Side-chain recognition between a minibinder and a JAB domain-containing protein

An arginine projected from a helix of the target, a JAB domain-containing protein from Alphaproteobacteria, with other arginines on the turns before it. Proline, leucine and methionine made the early part of that helix nonpolar, and a loop bearing valine and histidine lay nearby. All structures and binding outcomes described here were computed rather than measured.

Target sequence: MIIRISSGVFESLQTEAQKAHPHECCGLVTGKPGLIEAVVPARNVSPHPATSFEIDPGTLMRTQRDVRAEQRHVIGHYHSHPNGSAEPSPRDAARAVHNGQLWLILADGAVTGWEVVGQREADDPRDDGCVHGRFLPVQLLSA

Starting sequence of the 81-residue minibinder: MIRESEVVAALVFKDRVDGEVYALVKLRSGEEEEYLIRDPEARRAALELFPDDYDIDSPEGIAKFMEFRRRFPGLELTREL

In the starting model, the binder laid its beta strands against the helix. Its Asp15, Tyr22 and Glu34 gathered around the projecting arginine, target Arg68, while its Leu11 and Leu24 rested on target Met61. Every change was made in the binder, and each mutant was built on and compared with the baseline, the best design up to that point.

The change E34D shortened a strand glutamate that formed a salt bridge with target Arg68. Predicted affinity was lower, and Glu34 was retained. The mutant could not be placed reliably on the target, so its contacts were unknown. Because aspartate keeps the charge but lacks a methylene group, the likely difficulty was reach.

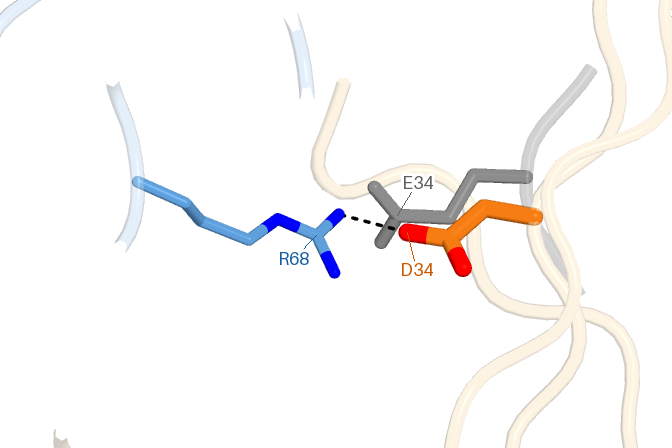
E34D is shown with the old side chain in gray, the new one in orange and target Arg68 in blue. Each close-up shows one of several predicted models, with close polar atoms joined by dashes; the text goes by what most predictions agree on, which may be fewer bonds.

In F13Y/D55K/R79K, binder Phe13 had lain against target Arg65 and Arg68, binder Asp55 had paired with target Arg62, and binder Arg79 had stood near the like charge of target Arg68. The combination was predicted to weaken binding greatly and was set aside. No dependable bound structure emerged. A lysine in place of an acid may have been repelled by the arginine-rich helix, but its effect could not be separated from the others.

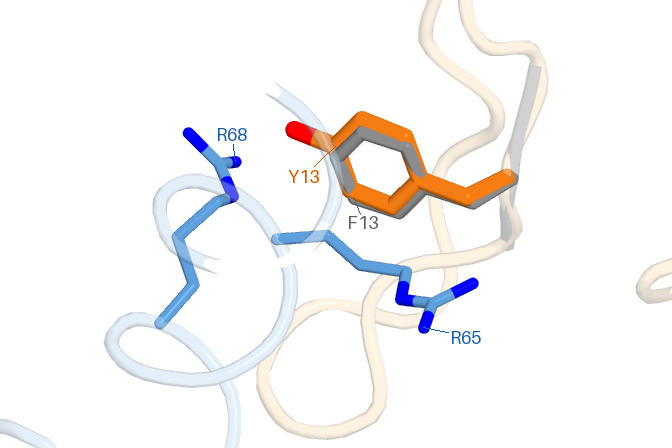
F13Y is shown beside target Arg65 and Arg68, with the mutant superimposed on the baseline's pose.

D15Q/K26W/R79W changed binder Arg79 again, along with Asp15, a salt-bridge partner of target Arg68, and Lys26, which paired with target Glu54 and touched target Leu60. Predicted affinity was far lower, leaving the starting design as the baseline. The binding geometry was uncertain. Lost charge pairing and the bulk of the tryptophans were both plausible causes.

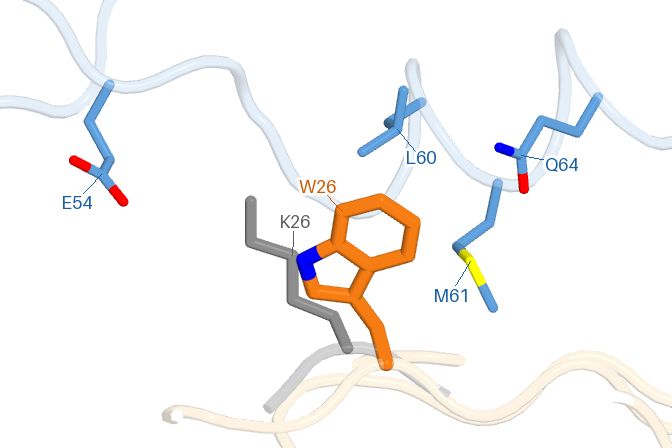
K26W is shown with target Glu54, Leu60, Met61 and Gln64.

V17M lengthened a binder loop residue that rested on target Ala69. Predicted affinity was essentially unchanged, and valine stayed. The methionine still met Ala69 and also reached target Gln71, but extra contact with a polar residue at the rim of the site apparently offered little.

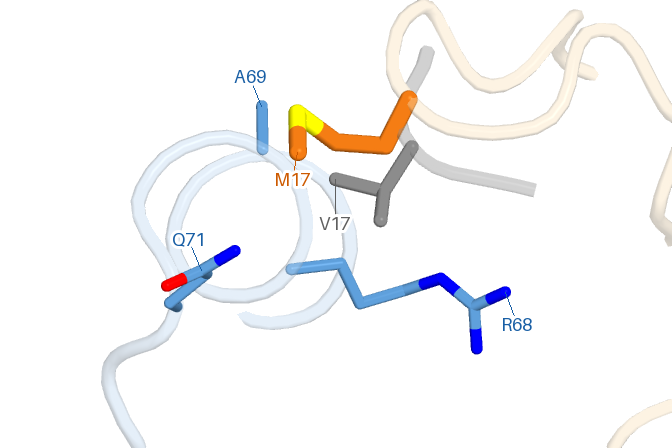
V17M appears beside target Arg68, Ala69 and Gln71.

E31F replaced a glutamate on the binder's third strand that only grazed target Val97 and His98. This change was predicted to strengthen binding, and the mutant became the baseline. The phenylalanine settled against Val97, probably a better match for that nonpolar side chain than a carboxylate had been. Elsewhere, binder Ile56 gained contact with target Gly58 and Met61, while binder Lys26 lost its salt bridge to target Glu54 and binder Glu32 left target Leu60.

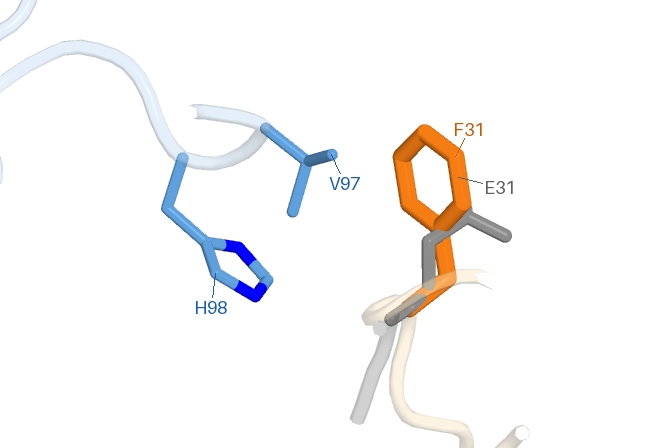
E31F is shown next to target Val97 and His98.

On the first strand, V8M changed a valine that touched target Pro57. The mutant was about level with the baseline in predicted affinity and was not carried forward. Methionine met the same proline and found no further partner, which may explain why its length made no difference.

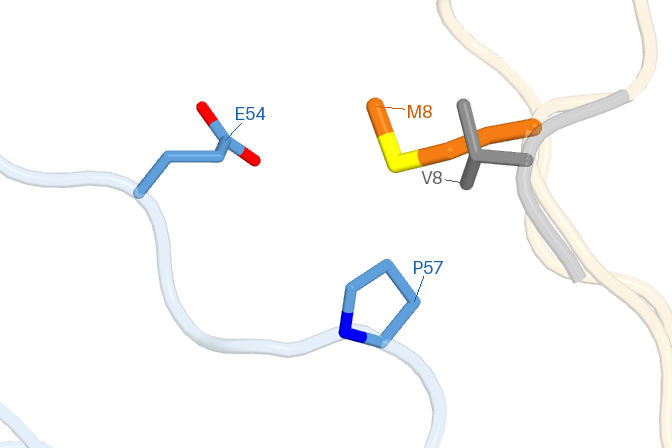
V8M is shown with target Glu54 and Pro57.

A9E/D52E/R79A involved residues with little direct contact in this baseline. Binder Ala9 brushed target Pro57 and Met61, binder Asp52 brushed target Arg65, and binder Arg79 had no consistent partner. Predicted affinity was much lower, and the changes were dropped. The model gave no trustworthy arrangement of the complex. One possibility was that Glu9 forced a charge into a tight nonpolar space, although that change was never tested alone.

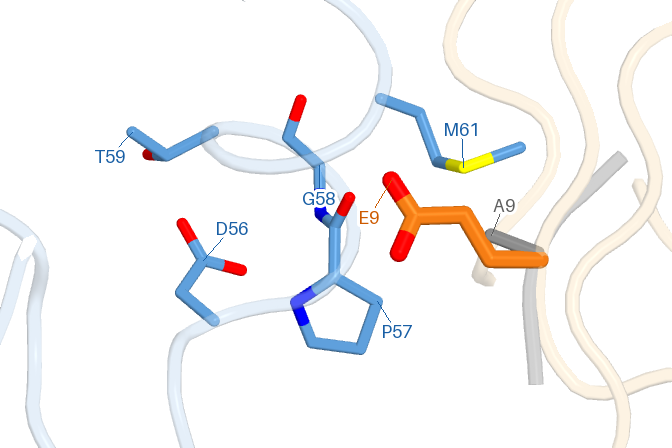
A9E is overlaid on the baseline's pose, with target Asp56, Pro57, Gly58, Thr59 and Met61.

D55L replaced a loop aspartate that had paired with target Arg62 at the start but by now made no lasting contact. The mutant had higher predicted affinity and took over as the baseline. Leucine lay against target Gly58, where the absence of a side chain presumably left room for a nonpolar group to cover the helix. Binder Arg16 also gained contact with target Ala69, and target Arg68 gained a salt bridge from binder Asp18 and a hydrogen bond from binder Tyr22. In exchange, binder Phe13 left Arg68 and binder Ile56 left target Gly58 and Met61, so the benefit may have involved a wider resettling.

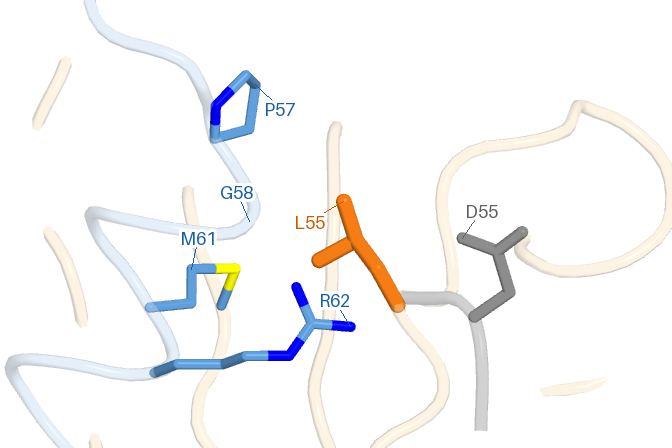
D55L is shown among target Pro57, Gly58, Met61 and Arg62.

K26L changed a lysine on the second strand that leaned on target Leu60 and Met61. Leucine was predicted to strengthen binding and was carried forward. It kept those neighbors and added target Pro57. With its earlier salt bridge gone, the lysine had probably been serving mainly as a hydrocarbon chain, a role leucine could fill without bringing a charge to the nonpolar patch.

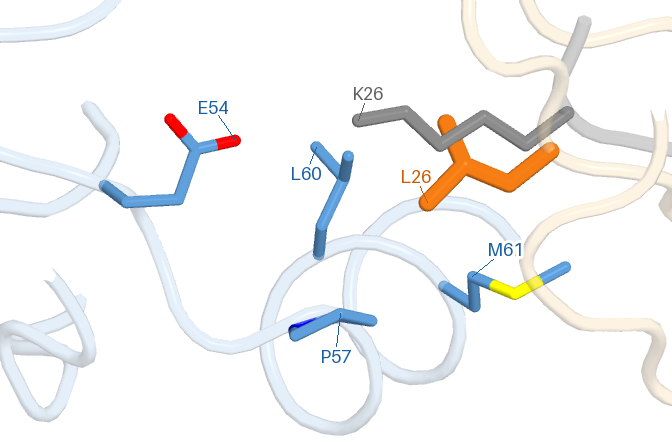
K26L appears with target Glu54, Pro57, Leu60 and Met61.

S29V altered a binder loop serine at the fringe of target Val97. Predicted affinity was lower, so serine remained. The valine made only the same glancing contact, and the interface offered no clear explanation for the loss.

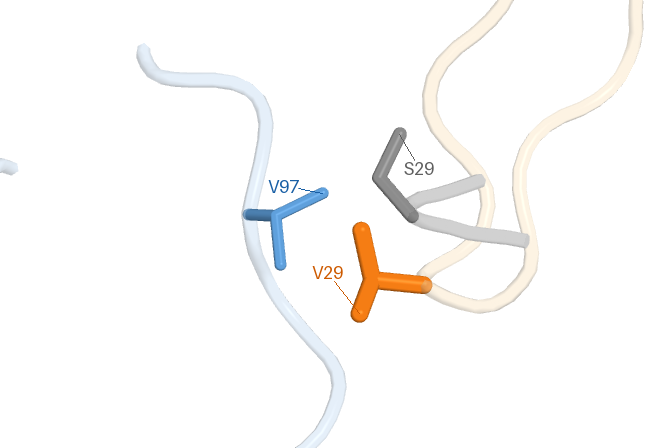
S29V is shown near target Val97.

V25W enlarged a second-strand residue that scarcely reached target Met61. The change was predicted to weaken binding and was not kept. Tryptophan engaged Met61 no more fully. Binder Asp15 still touched target Arg68 but lost its salt bridge, and binder Leu24 parted from target Arg65, although binder Arg79 gained a hydrogen bond to the backbone of target Gln64. The large ring may have disturbed the seating of the sheet.

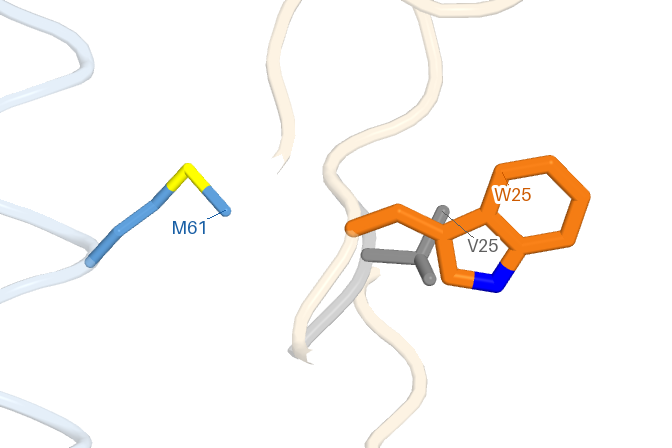
V25W is shown near target Met61.

D18Y exchanged a loop aspartate, salt-bridged to target Arg68, for an aromatic residue. The result was lower predicted affinity, and the baseline stood. Tyrosine found no stable partner, binder Leu11 and Leu24 lost contact with target Arg65, and binder Arg16 came away from target Ala69. The charge pair had probably helped hold this loop and the adjoining strands against the helix.

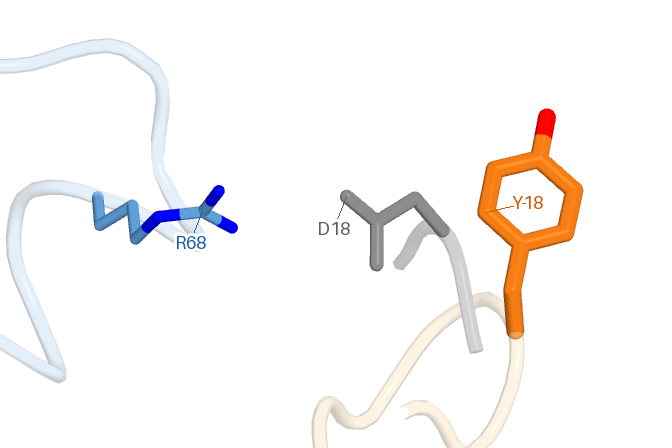
D18Y appears beside target Arg68.

R79T removed a positive charge on the fourth strand that lay close to target Arg68. Predicted affinity was lower with threonine, and arginine was retained. The new residue made no persistent contact, and the salt bridge from binder Asp18 to Arg68 disappeared, as did the contacts of binder Arg16 with target Ala69 and binder Leu24 with target Met61. Despite the apparent repulsion, Arg79 may have helped organize the binder's own acidic groups, though its target contacts did not establish this.

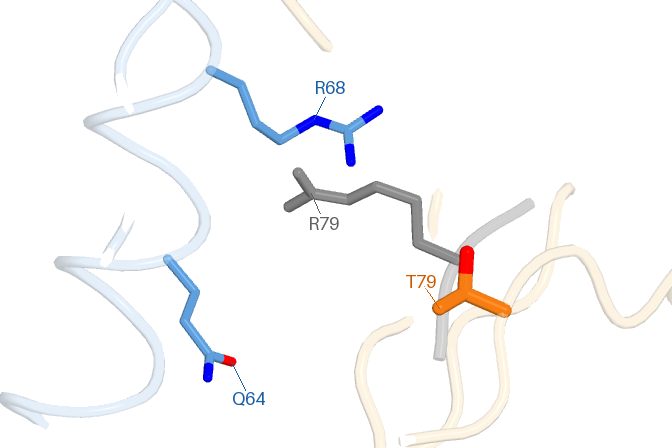
R79T is shown with target Gln64 and Arg68.

D53R reversed the charge of a loop aspartate that formed salt bridges with target Arg62 and Arg65, and also met Arg62 through packing and a backbone hydrogen bond. The reversal was predicted to weaken binding severely and was discarded. No reliable complex was obtained. The simplest inference was that attraction to the target arginines had turned into repulsion.

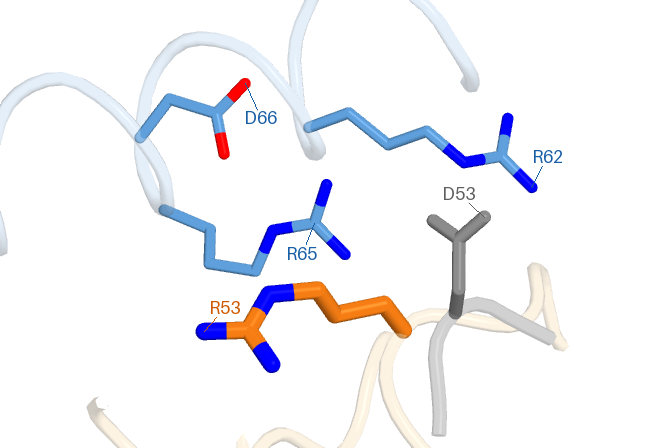
D53R is superimposed on the baseline's pose, with target Arg62, Arg65 and Asp66.

In F13W/V17S/E32I, binder Phe13 had rested on target Arg65 and binder Val17 on target Ala69, while binder Glu32 had touched target Leu60 and hydrogen-bonded to target Gln64. Predicted affinity was higher, and all three changes entered the baseline. Trp13 and Ser17 kept their predecessors' partners, and Ile32 gave up the hydrogen bond to lie across target Leu60 and Met61. Fuller coverage of the nonpolar patch or a broader ring against the arginine could have helped, but no single change could be credited.

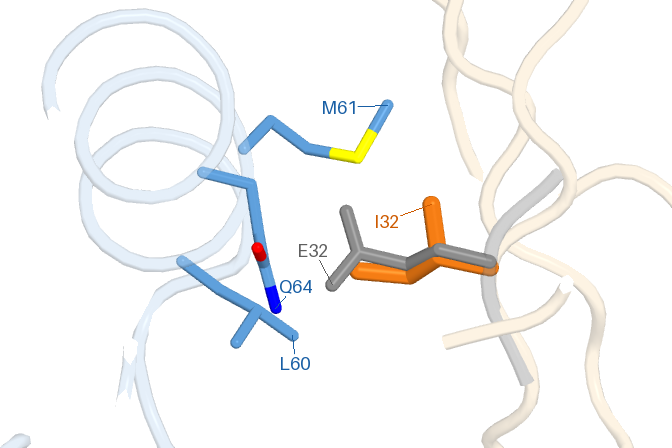
E32I is shown with target Leu60, Met61 and Gln64.

W13E put an acid in place of the tryptophan lying on target Arg65. The mutant's predicted affinity was far lower, and tryptophan stayed. Glutamate kept contact with Arg65 and even formed a salt bridge to it, and binder Glu34 gained packing against target Arg68. However, binder Leu11 lost target Arg62 and Arg65, and binder Asp15 lost target Ala69. An ion pair was apparently a poor substitute for an aromatic face that supported the surrounding packing.

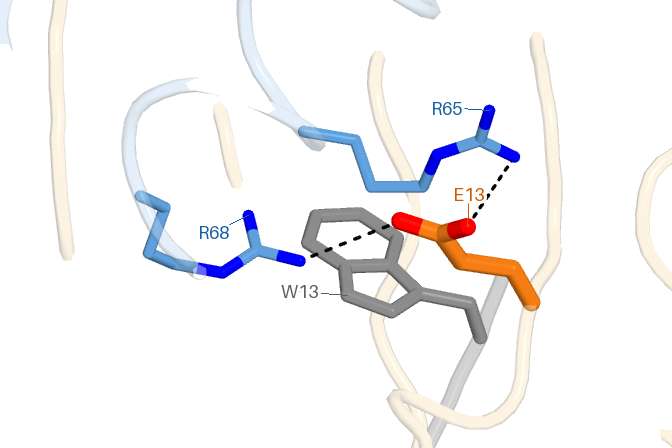
W13E appears beside target Arg65 and Arg68.

V8A/D15P/F31M touched three parts of the interface. Binder Val8 had skimmed target Pro57, binder Asp15 had paired with target Arg68 and met target Ala69, and binder Phe31 had covered target Val97 and His98. Together the changes were predicted to weaken binding greatly, and none was kept. Met31 preserved the loop contacts, but Ala8 and Pro15 had no regular partners. Binder Leu11 also lost target Arg65, and binder Arg16 and Ser17 lost Ala69. Proline, which removes the charge and suits a strand poorly, was a likely but unproven cause.

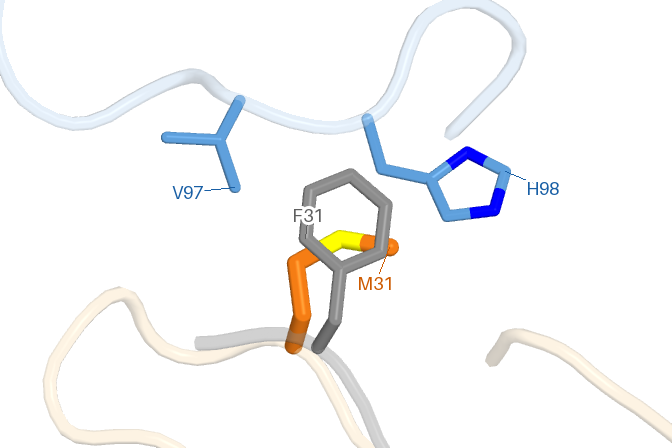
F31M is shown next to target Val97 and His98.

L26Q/F31I/I32V changed binder Leu26, which spanned target Pro57, Leu60 and Met61; binder Phe31, on target Val97 and His98; and binder Ile32, on target Leu60 and Met61. Predicted affinity was lower, and the baseline was unchanged. Of those partners, Gln26 kept only Pro57, Ile31 only His98 and Val32 only Leu60, while binder Leu24 lost target Arg65. The smaller or more polar side chains seemed collectively to cover less of the nonpolar surface.

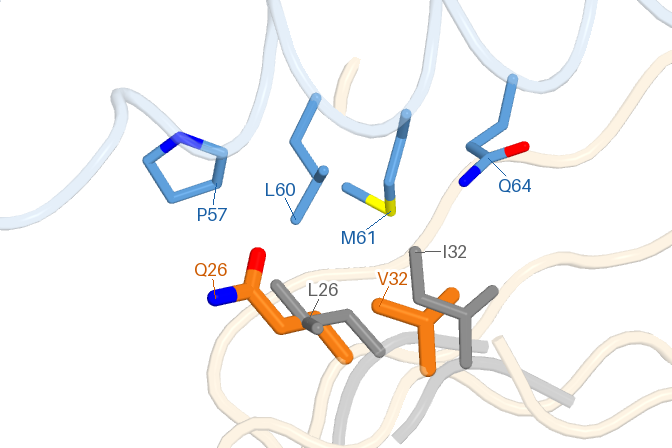
L26Q and I32V are shown with target Pro57, Leu60, Met61 and Gln64.

L81Q changed the binder's C-terminal leucine, which lay against target Gln64 and made a backbone hydrogen bond to target His98. Glutamine gave much lower predicted affinity and was not adopted. It kept the backbone bond and replaced the packing against Gln64 with a hydrogen bond, while binder Asp15, Arg16 and Ser17 all lost contact with target Ala69. A polar bond in competition with water may have steadied the sheet less well than the leucine had.

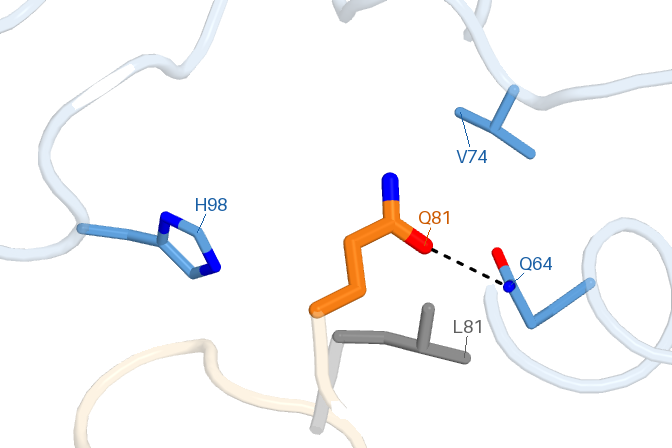
L81Q appears with target Gln64, Val74 and His98.

The best design of the series differed from the start by F13W/V17S/K26L/E31F/E32I/D55L. Its predicted affinity was far higher than that of the starting design, and its interface was modelled with confidence.

Its sequence: MIRESEVVAALVWKDRSDGEVYALVLLRSGFIEEYLIRDPEARRAALELFPDDYLIDSPEGIAKFMEFRRRFPGLELTREL

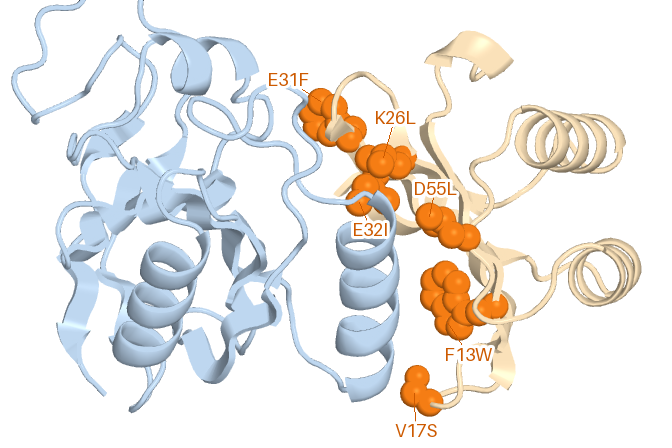
The whole final complex is shown with the target in pale blue, the binder in pale orange and the side chains that differ from the start as orange spheres.

The predictions favored nonpolar side chains over the early turns of the target helix and the nearby loop. Binder Leu26 and Leu55 between them covered target Pro57, Gly58, Leu60 and Met61, and binder Phe31 covered target Val97 and His98, each supported by a single change. Binder Leu11, Leu24 and Ile32 completed this surface, though they were not tested individually. The models also preferred an aromatic ring to an acid at binder position 13, against target Arg65, and leucine to glutamine at binder position 81, against target Gln64.

Around the target's arginines, the predictions favored acids: binder Asp53 for target Arg62 and Arg65, and binder Asp15, Asp18 and the longer Glu34 for target Arg68, with binder Tyr22 alongside and binder Arg79 left in place. Binder positions 8 and 17 tolerated methionine without benefit. The changes to avoid, by these predictions, were removing, shortening or reversing the paired acids, putting tryptophan at binder position 25 or valine at 29, and trading well-packed nonpolar side chains for polar ones, even when the trade offered a new salt bridge or hydrogen bond.